Q: How can one small helical protein satisfy a surface that sets acids and arginines right beside greasy side chains? That is the problem posed by this target, the carboxypeptidase regulatory-like domain-containing protein from a Planctomycetaceae bacterium. The two starting sequences are these.

Target sequence: MANSKTRYCSHTGLALAALAMLFAQGCHKSEVQLGAVQGEVTLDGQPLADATVRFIPTAGGRTAFGRTDTKGHYKMLYSASASGALVGSMRVEITTGDPDAPTPTEKVPAKYNVSSELTAEVGSKSNVLDFPLTSK

Starting minibinder sequence: YDEEKFSKEFKKYRKDFILYVRLIVQEVKQEQKENGSKGDREERVKELVEEATDEFLDNQKYVYGDKSILKSPPFRKYIKELMIKRAIKELKKQ

A model of the two together, with the target as the first chain:
Amino acid sequence: MANSKTRYCSHTGLALAALAMLFAQGCHKSEVQLGAVQGEVTLDGQPLADATVRFIPTAGGRTAFGRTDTKGHYKMLYSASASGALVGSMRVEITTGDPDAPTPTEKVPAKYNVSSELTAEVGSKSNVLDFPLTSK
Amino acid sequence: YDEEKFSKEFKKYRKDFILYVRLIVQEVKQEQKENGSKGDREERVKELVEEATDEFLDNQKYVYGDKSILKSPPFRKYIKELMIKRAIKELKKQ
């Protein structure tokens, strides 16, 4: 728990090839390349608050999650201890419904969630990725 | 602590709470894949919940303002217990 607050998780090392992973030297467990991600989500030009943003790596790997605030701003979380998302290409899903509701009501069209057409590219440094959505 | 008051306050933050639970569940599942089924899932959840609760409460302060209940140790304990229960429940579904 405490080491997740240092922000020195070992993303500076190599994303070791399978061969290098076989020779794991004990300094790091697994190394992943993360890029910091933040941005704004709007719907028809207005901030979209209380939305959940998913970054799903197209090459596989862990999904990152974010939530928008009242200004529509979000930051992606990779884990409880690390922010960001895997470097690479992402399919992006944005939902507004209550995940515990029996029939969640979405404020945005299916082309942004269940049938998402949204994509993003996450680089290894800071990424500002905005999603200007339309209700049509 | 006053569970009715805490439950009412928690309802405001439920979607964000669920996001943090999903992060914990995803991490525990990934660790099980990498290390096999060794280790106690419940204990690992408890370890992850300590930081996740702090991050969750800090995020609510930024979104809804720095309310005294969000700084309350009893409310933090209430949230921690909910995260553990929910994460374990989610792990059992899989």

Where do the two proteins meet?

A: Mostly along the binder's first helix. At one end the target offers acids, Asp50, Asp98 and Asp100, which call for positive charge. In the middle, target Phe65 and Leu77 want greasy partners, while target Arg62 and Arg67 want acids or hydrogen bonds. In the starting design, binder Arg14 forms salt bridges with target Asp98 and Asp100, binder Lys15 pairs with target Asp50, and binder Leu19 and Leu23 cover the greasy middle. All structures and outcomes here are model predictions, so real binding may behave differently. Each mutant is compared with the parent sequence, meaning the best design so far.

Q: Take p.Leu19His with p.Glu27Ile. Binder Leu19 packs against target Phe65, Gly66 and Arg67; binder Glu27 only grazes target Arg62, Ser79 and Ala80. What happens?

A: This mutant scores far below the parent sequence, which stays in place. The model finds no trustworthy placement for it, so there are no new contacts to read. One likely factor is that histidine is more polar than leucine and suits target Phe65 less well, but the two swaps can't be separated.

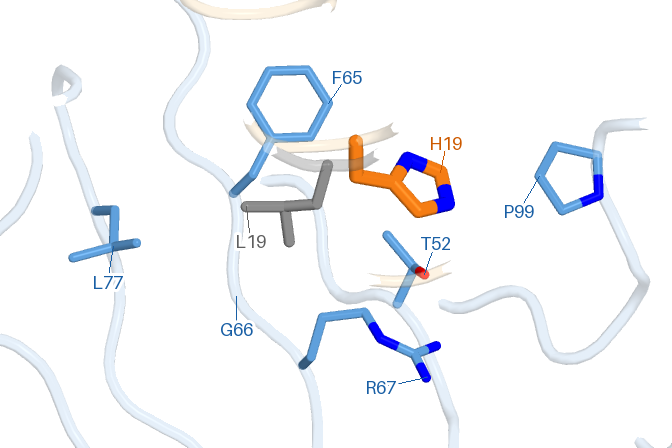
Close-up of p.Leu19His laid onto the earlier design's pose, old side chain gray, new one orange, and target residues including Phe65, Gly66 and Arg67 blue. Here and below, any dashes link polar atoms that lie close in one sampled model; the text goes by what most predictions agree on, which may be fewer bonds.

Q: And p.Leu23Thr with p.Glu51Thr? Binder Leu23 lies on target Leu77 and Ser79, and binder Glu51, on helix 2, rests against target Met1 and Ser81.

A: The mutant is predicted to bind much more weakly, and the parent sequence is kept. Again the binder's position can't be modelled reliably. Threonine is smaller and more polar than leucine, which probably leaves target Leu77 poorly covered.

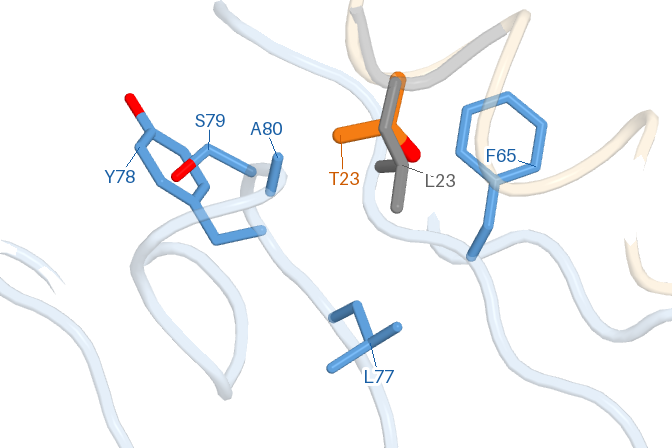
Close-up of p.Leu23Thr laid onto the earlier design's pose, with target Phe65, Leu77 and Ser79 among the residues drawn.

Q: What about p.Glu51Lys with p.Arg86Pro? Glu51 is as before; binder Arg86, on helix 4, makes a salt bridge with target Asp100.

A: By the score it is far inferior, so the parent sequence doesn't change. No dependable complex emerges. Proline can't carry the charge that pairs with target Asp100, and it tends to disrupt helices, so it may be the costlier swap, though nothing here isolates it.

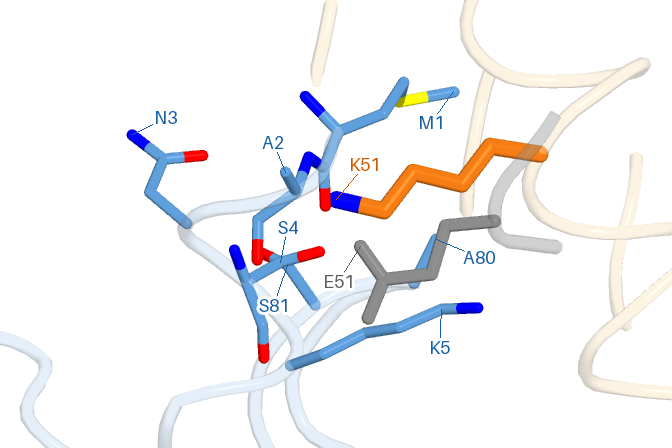
Close-up of p.Glu51Lys laid onto the earlier design's pose, with target Met1, Ala80 and Ser81 among the residues drawn.

Q: Next, p.Asp16Leu with p.Leu19Ile. Binder Asp16 forms a salt bridge with target Arg67, next to the Leu19 contacts already described.

A: This one is superior by the score and becomes the new parent sequence. Ile19 keeps the contacts with target Phe65, Gly66 and Arg67, while Leu16 merely brushes target Arg67. The binder shifts: the Lys15 side chain gains a hydrogen bond to the backbone of target Asp50 but no longer packs on target Arg67 or Pro99. A lost salt bridge would usually look costly, and the contacts don't fully explain the gain.

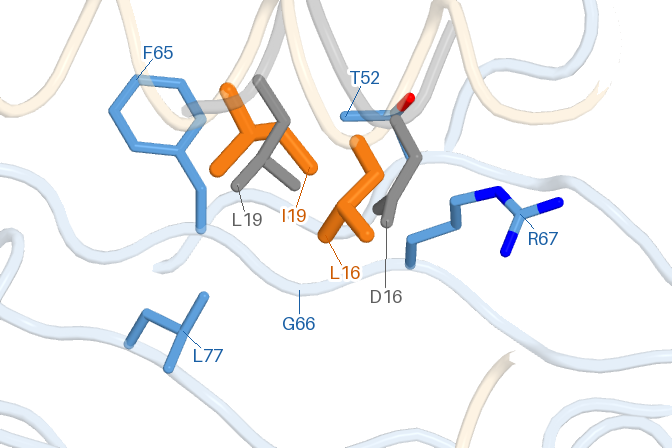
Close-up of p.Leu19Ile and p.Asp16Leu, with target Phe65, Gly66 and Arg67 among the residues drawn.

Q: On that new parent, try p.Leu23Met with p.Gln26Trp. Leu23 now packs on target Phe65, Leu77, Ser79 and Ala80. Binder Gln26 packs on target Arg62, and its side chain hydrogen-bonds to the backbone of target Thr63.

A: The predicted effect is strongly negative, and the parent sequence stays. Met23 holds the same packing and adds a hydrogen bond from its own backbone to target Arg62. Trp26 still packs on target Arg62, but the bond to Thr63 is gone. That loss may contribute, though it hardly seems enough to explain so large a drop.

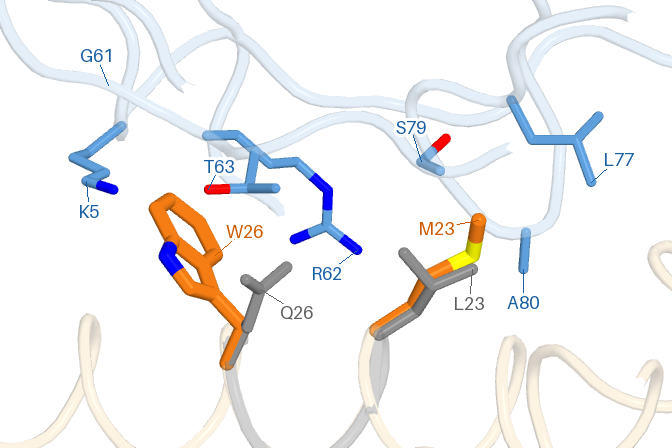
Close-up of p.Leu23Met and p.Gln26Trp, the old binder laid onto the new pose, with target Arg62, Thr63 and Leu77 among the residues drawn.

Q: Does p.Arg14His with p.Glu34Ser work? Arg14 pairs with target Asp98 and Asp100 and packs on Asp100; binder Glu34 has no steady contact with the target.

A: It is predicted to destabilize the complex severely, so the parent sequence is retained. The model can't place this binder with confidence. Histidine is often uncharged near neutral pH, which would make it a weaker partner for two acids.

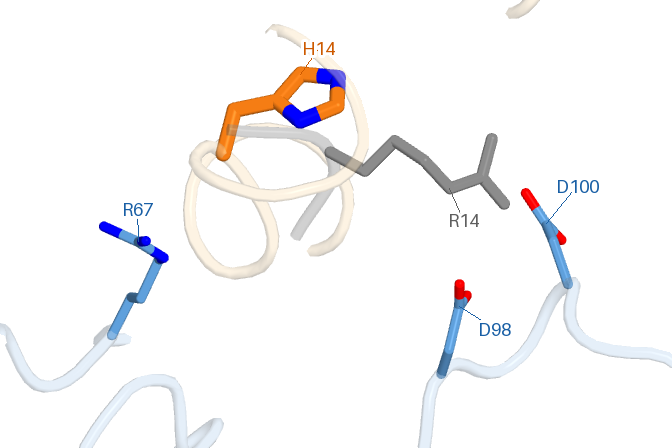
Close-up of p.Arg14His laid onto the earlier design's pose, with target Arg67, Asp98 and Asp100 drawn.

Q: Consider p.Tyr20Trp with p.Phe56Leu. Binder Tyr20 packs on target Ala80, and binder Phe56, on helix 2, covers target Leu77 and Ala80.

A: The mutant scores below the parent sequence, though not by the widest of margins, and isn't adopted. Trp20 just touches target Leu77, and Leu56 just touches target Ala80. Neighbors partly compensate: binder Ala52 reaches target Ala80, while binder Tyr62 packs on target Leu77 and hydrogen-bonds to target Ser83. Leucine is smaller than phenylalanine, which may explain the thinner cover from position 56.

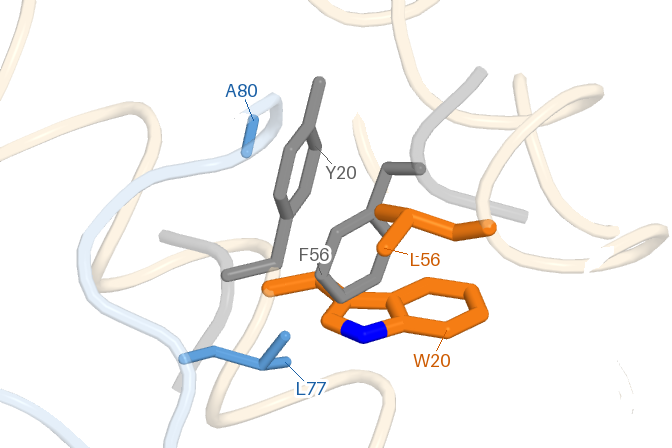
Close-up of p.Phe56Leu and p.Tyr20Trp, with target Leu77 and Ala80 drawn.

Q: How about p.Leu16Met with p.Gln60Glu? Leu16 brushes target Arg67, and binder Gln60 brushes target Leu77.

A: There is practically no predicted change, so the parent sequence stays. Met16 now packs on target Arg67, as does Lys15, and Glu27 packs on target Arg62, while Glu60 has no steady contact. The extra contacts bring no visible benefit, and why isn't clear from the pose.

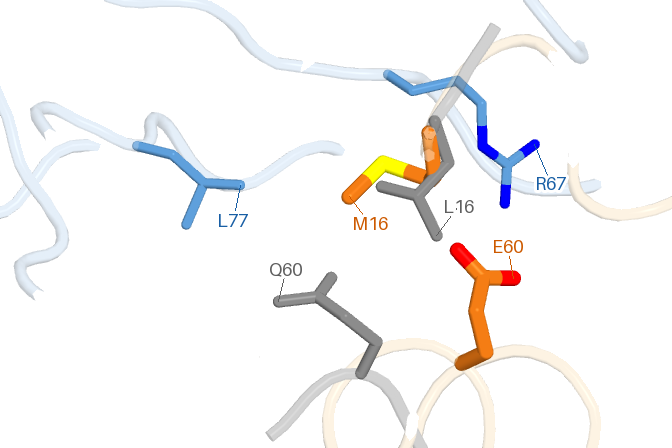
Close-up of p.Leu16Met and p.Gln60Glu, with target Arg67 and Leu77 drawn.

Q: Then p.Arg14Ile with p.Leu23Gly, at the acidic end and the greasy middle?

A: Predicted binding is far weaker, and the parent sequence holds. No reliable pose results. Isoleucine has no charge to offer target Asp98 and Asp100, and glycine has no side chain to cover target Phe65 and Leu77. Either loss could matter; the pair can't say which matters more.

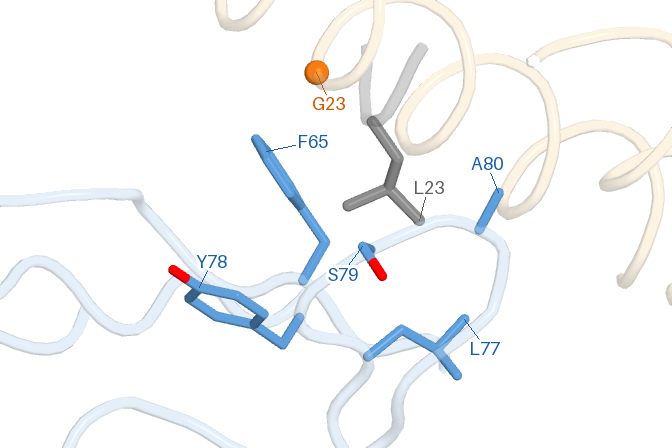
Close-up of p.Leu23Gly laid onto the earlier design's pose, with target Phe65, Leu77 and Ser79 among the residues drawn.

Q: What of p.Tyr13Glu with p.Gln26Arg? Binder Tyr13 has no steady target contact; Gln26 packs on target Arg62 and bonds to the Thr63 backbone.

A: This mutant is inferior by a large margin, leaving the parent sequence as it was. The predicted placement is too uncertain to interpret. Arginine at 26 would put a positive charge close to target Arg62, a plausible source of repulsion.

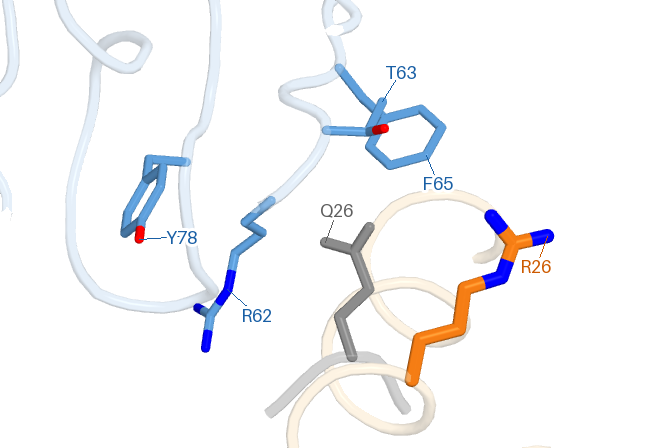
Close-up of p.Gln26Arg laid onto the earlier design's pose, with target Arg62 and Thr63 among the residues drawn.

Q: And p.Leu16Gln with p.Ile19Val? Leu16 brushes target Arg67; Ile19 packs on target Phe65, Gly66 and Arg67.

A: It lands far below the parent sequence, which is kept, and its binding position is unresolved. Valine is slightly smaller than isoleucine and may fill the space by target Phe65 less well, but so mild a change doesn't readily account for the size of the fall.

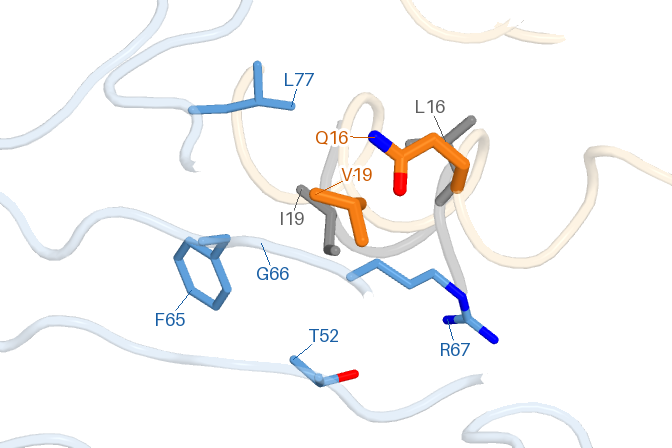
Close-up of p.Ile19Val and p.Leu16Gln, with target Phe65, Gly66 and Arg67 among the residues drawn.

Q: Try p.Glu27Tyr with p.Phe56Met. In the current parent, Glu27 forms a salt bridge with target Arg62, and Phe56 packs on target Leu77 and Ala80.

A: A strongly negative effect is predicted, and the parent sequence remains. The model doesn't commit to a binding mode. Tyrosine lacks the negative charge that pairs with target Arg62, a likely part of the cost.

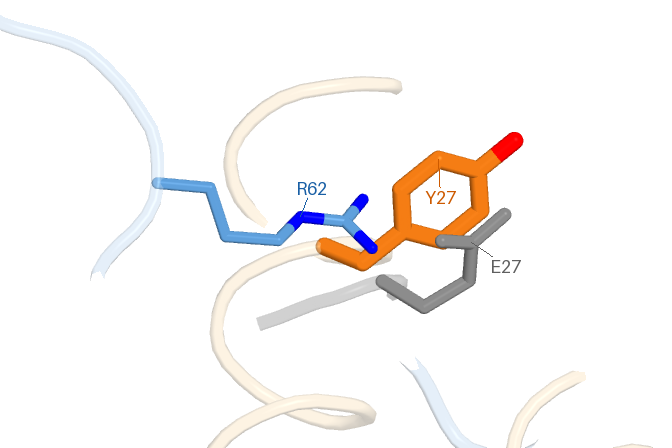
Close-up of p.Glu27Tyr laid onto the earlier design's pose, with target Arg62 drawn.

Q: Is p.Tyr20Arg with p.Glu27Gln any different? Tyr20 packs on target Ala80, and Glu27 pairs with target Arg62.

A: It, too, is predicted to bind much more weakly, so the parent sequence carries on. No pose can be trusted here. Glutamine stays polar but gives up the charge facing target Arg62, which may hurt; arginine's part at position 20 can't be separated.

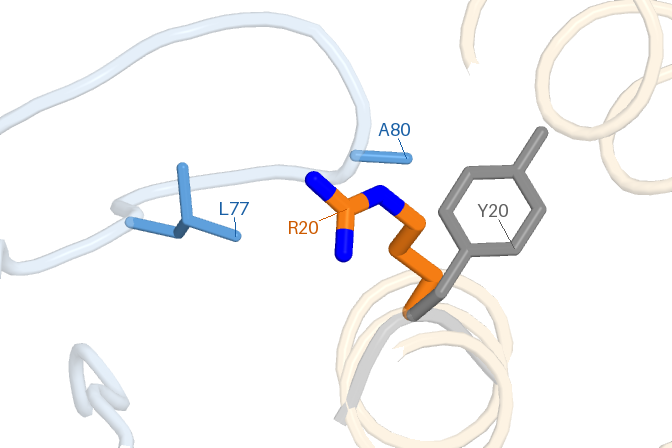
Close-up of p.Tyr20Arg, with target Leu77 and Ala80 drawn.

Q: Now p.Glu55Thr with p.Val63Met, both on helix 2. Glu55 has no steady target contact, and Val63 only skims target Arg67.

A: The mutant is predicted to stabilize the complex and becomes the parent sequence. Met63 packs on target Arg67, while Thr55 still makes no steady contact. Methionine's longer side chain probably helps it reach, although the swap at 55 may also contribute.

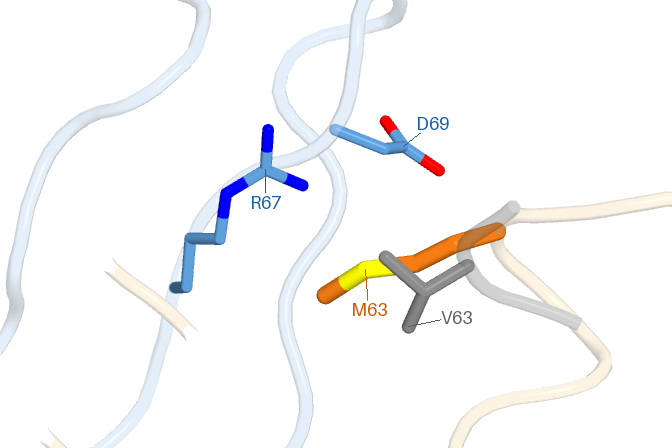
Close-up of p.Val63Met, with target Arg67 and Asp69 drawn.

Q: With Met63 in the parent, what does p.Leu23Tyr with p.Met63Tyr do? Leu23 packs on target Phe65, Leu77, Ser79 and Ala80; Met63 packs on target Arg67.

A: The score drops far below the parent sequence, which is retained. The complex can't be modelled with confidence. Tyrosine is bulkier than leucine and carries a polar hydroxyl, so it may fit poorly among the target's greasy residues.

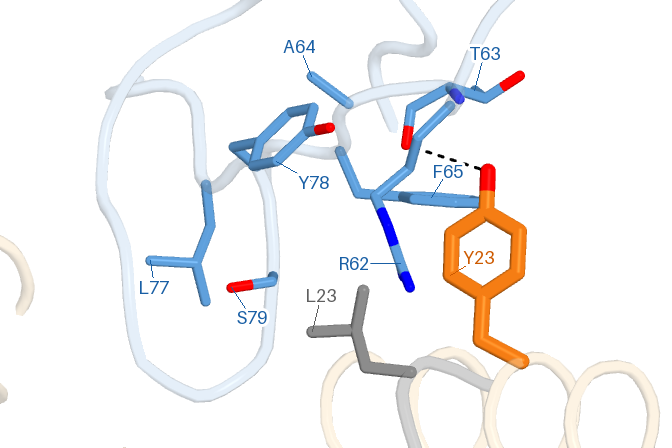
Close-up of p.Leu23Tyr, with target Phe65, Leu77 and Ser79 among the residues drawn.

Q: Next comes p.Phe6Leu with p.Arg14Lys. Binder Phe6 has no steady target contact; Arg14 pairs with target Asp98 and Asp100.

A: Tighter binding is predicted, and this mutant is the new parent sequence. Lys14 keeps both salt bridges and the packing on target Asp100, as expected when one positive charge replaces another. Binder Phe56 packs on target Ala80, and binder Tyr64 gains a hydrogen bond to target Arg67. In exchange, packing is lost from Leu23 on target Ala80, Gln26 on target Arg62 and Met63 on target Arg67. Which swap drives the gain is unclear.

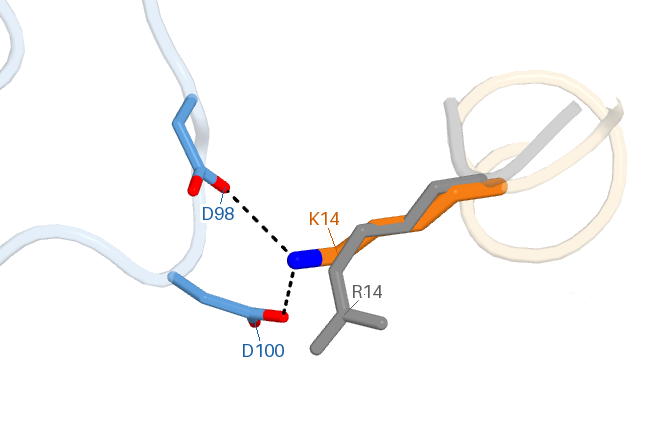
Close-up of p.Arg14Lys, with target Asp98 and Asp100 drawn.

Q: And p.Tyr20Ser with p.Gly39Glu? Tyr20 packs on target Ala80, while binder Gly39 sits in a loop without steady target contact.

A: The complex is predicted to be strongly destabilized, and the parent sequence stands. Ser20 makes no steady contact, nor does Glu39. The binder shifts, Ala52 packs on target Ala80, and the bond between Tyr64 and target Arg67 disappears. Serine is much smaller than tyrosine, which probably explains the lost contact at 20.

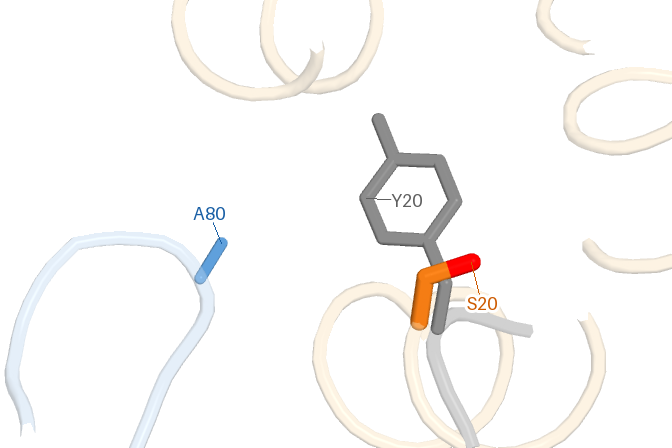
Close-up of p.Tyr20Ser, with target Ala80 drawn.

Q: So which design is best overall?

A: The parent sequence that carries p.Phe6Leu, p.Asp16Leu, p.Leu19Ile, p.Arg14Lys, p.Glu55Thr and p.Val63Met. It is predicted to bind far more tightly than the starting design.

Final minibinder sequence: YDEEKLSKEFKKYKKLFIIYVRLIVQEVKQEQKENGSKGDREERVKELVEEATDTFLDNQKYMYGDKSILKSPPFRKYIKELMIKRAIKELKKQ

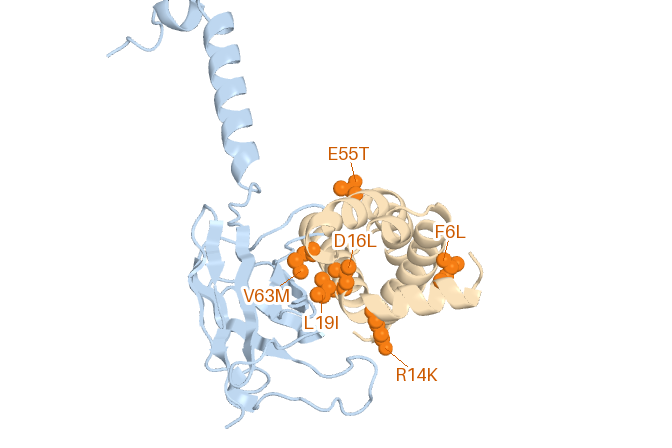
The whole final complex, target pale blue and binder pale orange, with the side chains that differ from the start shown as orange spheres.

Q: What does this target want from a binder?

A: The predictions favor positive charge facing target Asp50, Asp98 and Asp100. Lys14, Lys15 and Arg86 supply it in the final design. Arginine and lysine both serve at 14, whereas the mutants with histidine or isoleucine there fall far behind.

In the greasy middle, they favor leucine at 23, over target Phe65 and Leu77; mutants with threonine, methionine, glycine or tyrosine there all score far lower. Position 19 accepts leucine or isoleucine, but histidine and valine appear only in much weaker mutants. Tyr20 and Phe56 are also best left alone, since every mutant that changes either is predicted to be worse.

Near target Arg62, the predictions favor keeping Glu27 for its charge and Gln26 for its hydrogen bond to the Thr63 backbone. Near target Arg67, an acid at 16 is dispensable: leucine sits in the better designs, and methionine does about as well. Met63 and Tyr64 complete that side, with Met63 resting on target Asp69 and Lys75 in the final design.

What to avoid, then, is losing charge opposite the acids, adding positive charge beside target Arg62, and shrinking or polarizing the greasy core. Every mutant pairs two swaps, so these lessons about single positions remain inferences.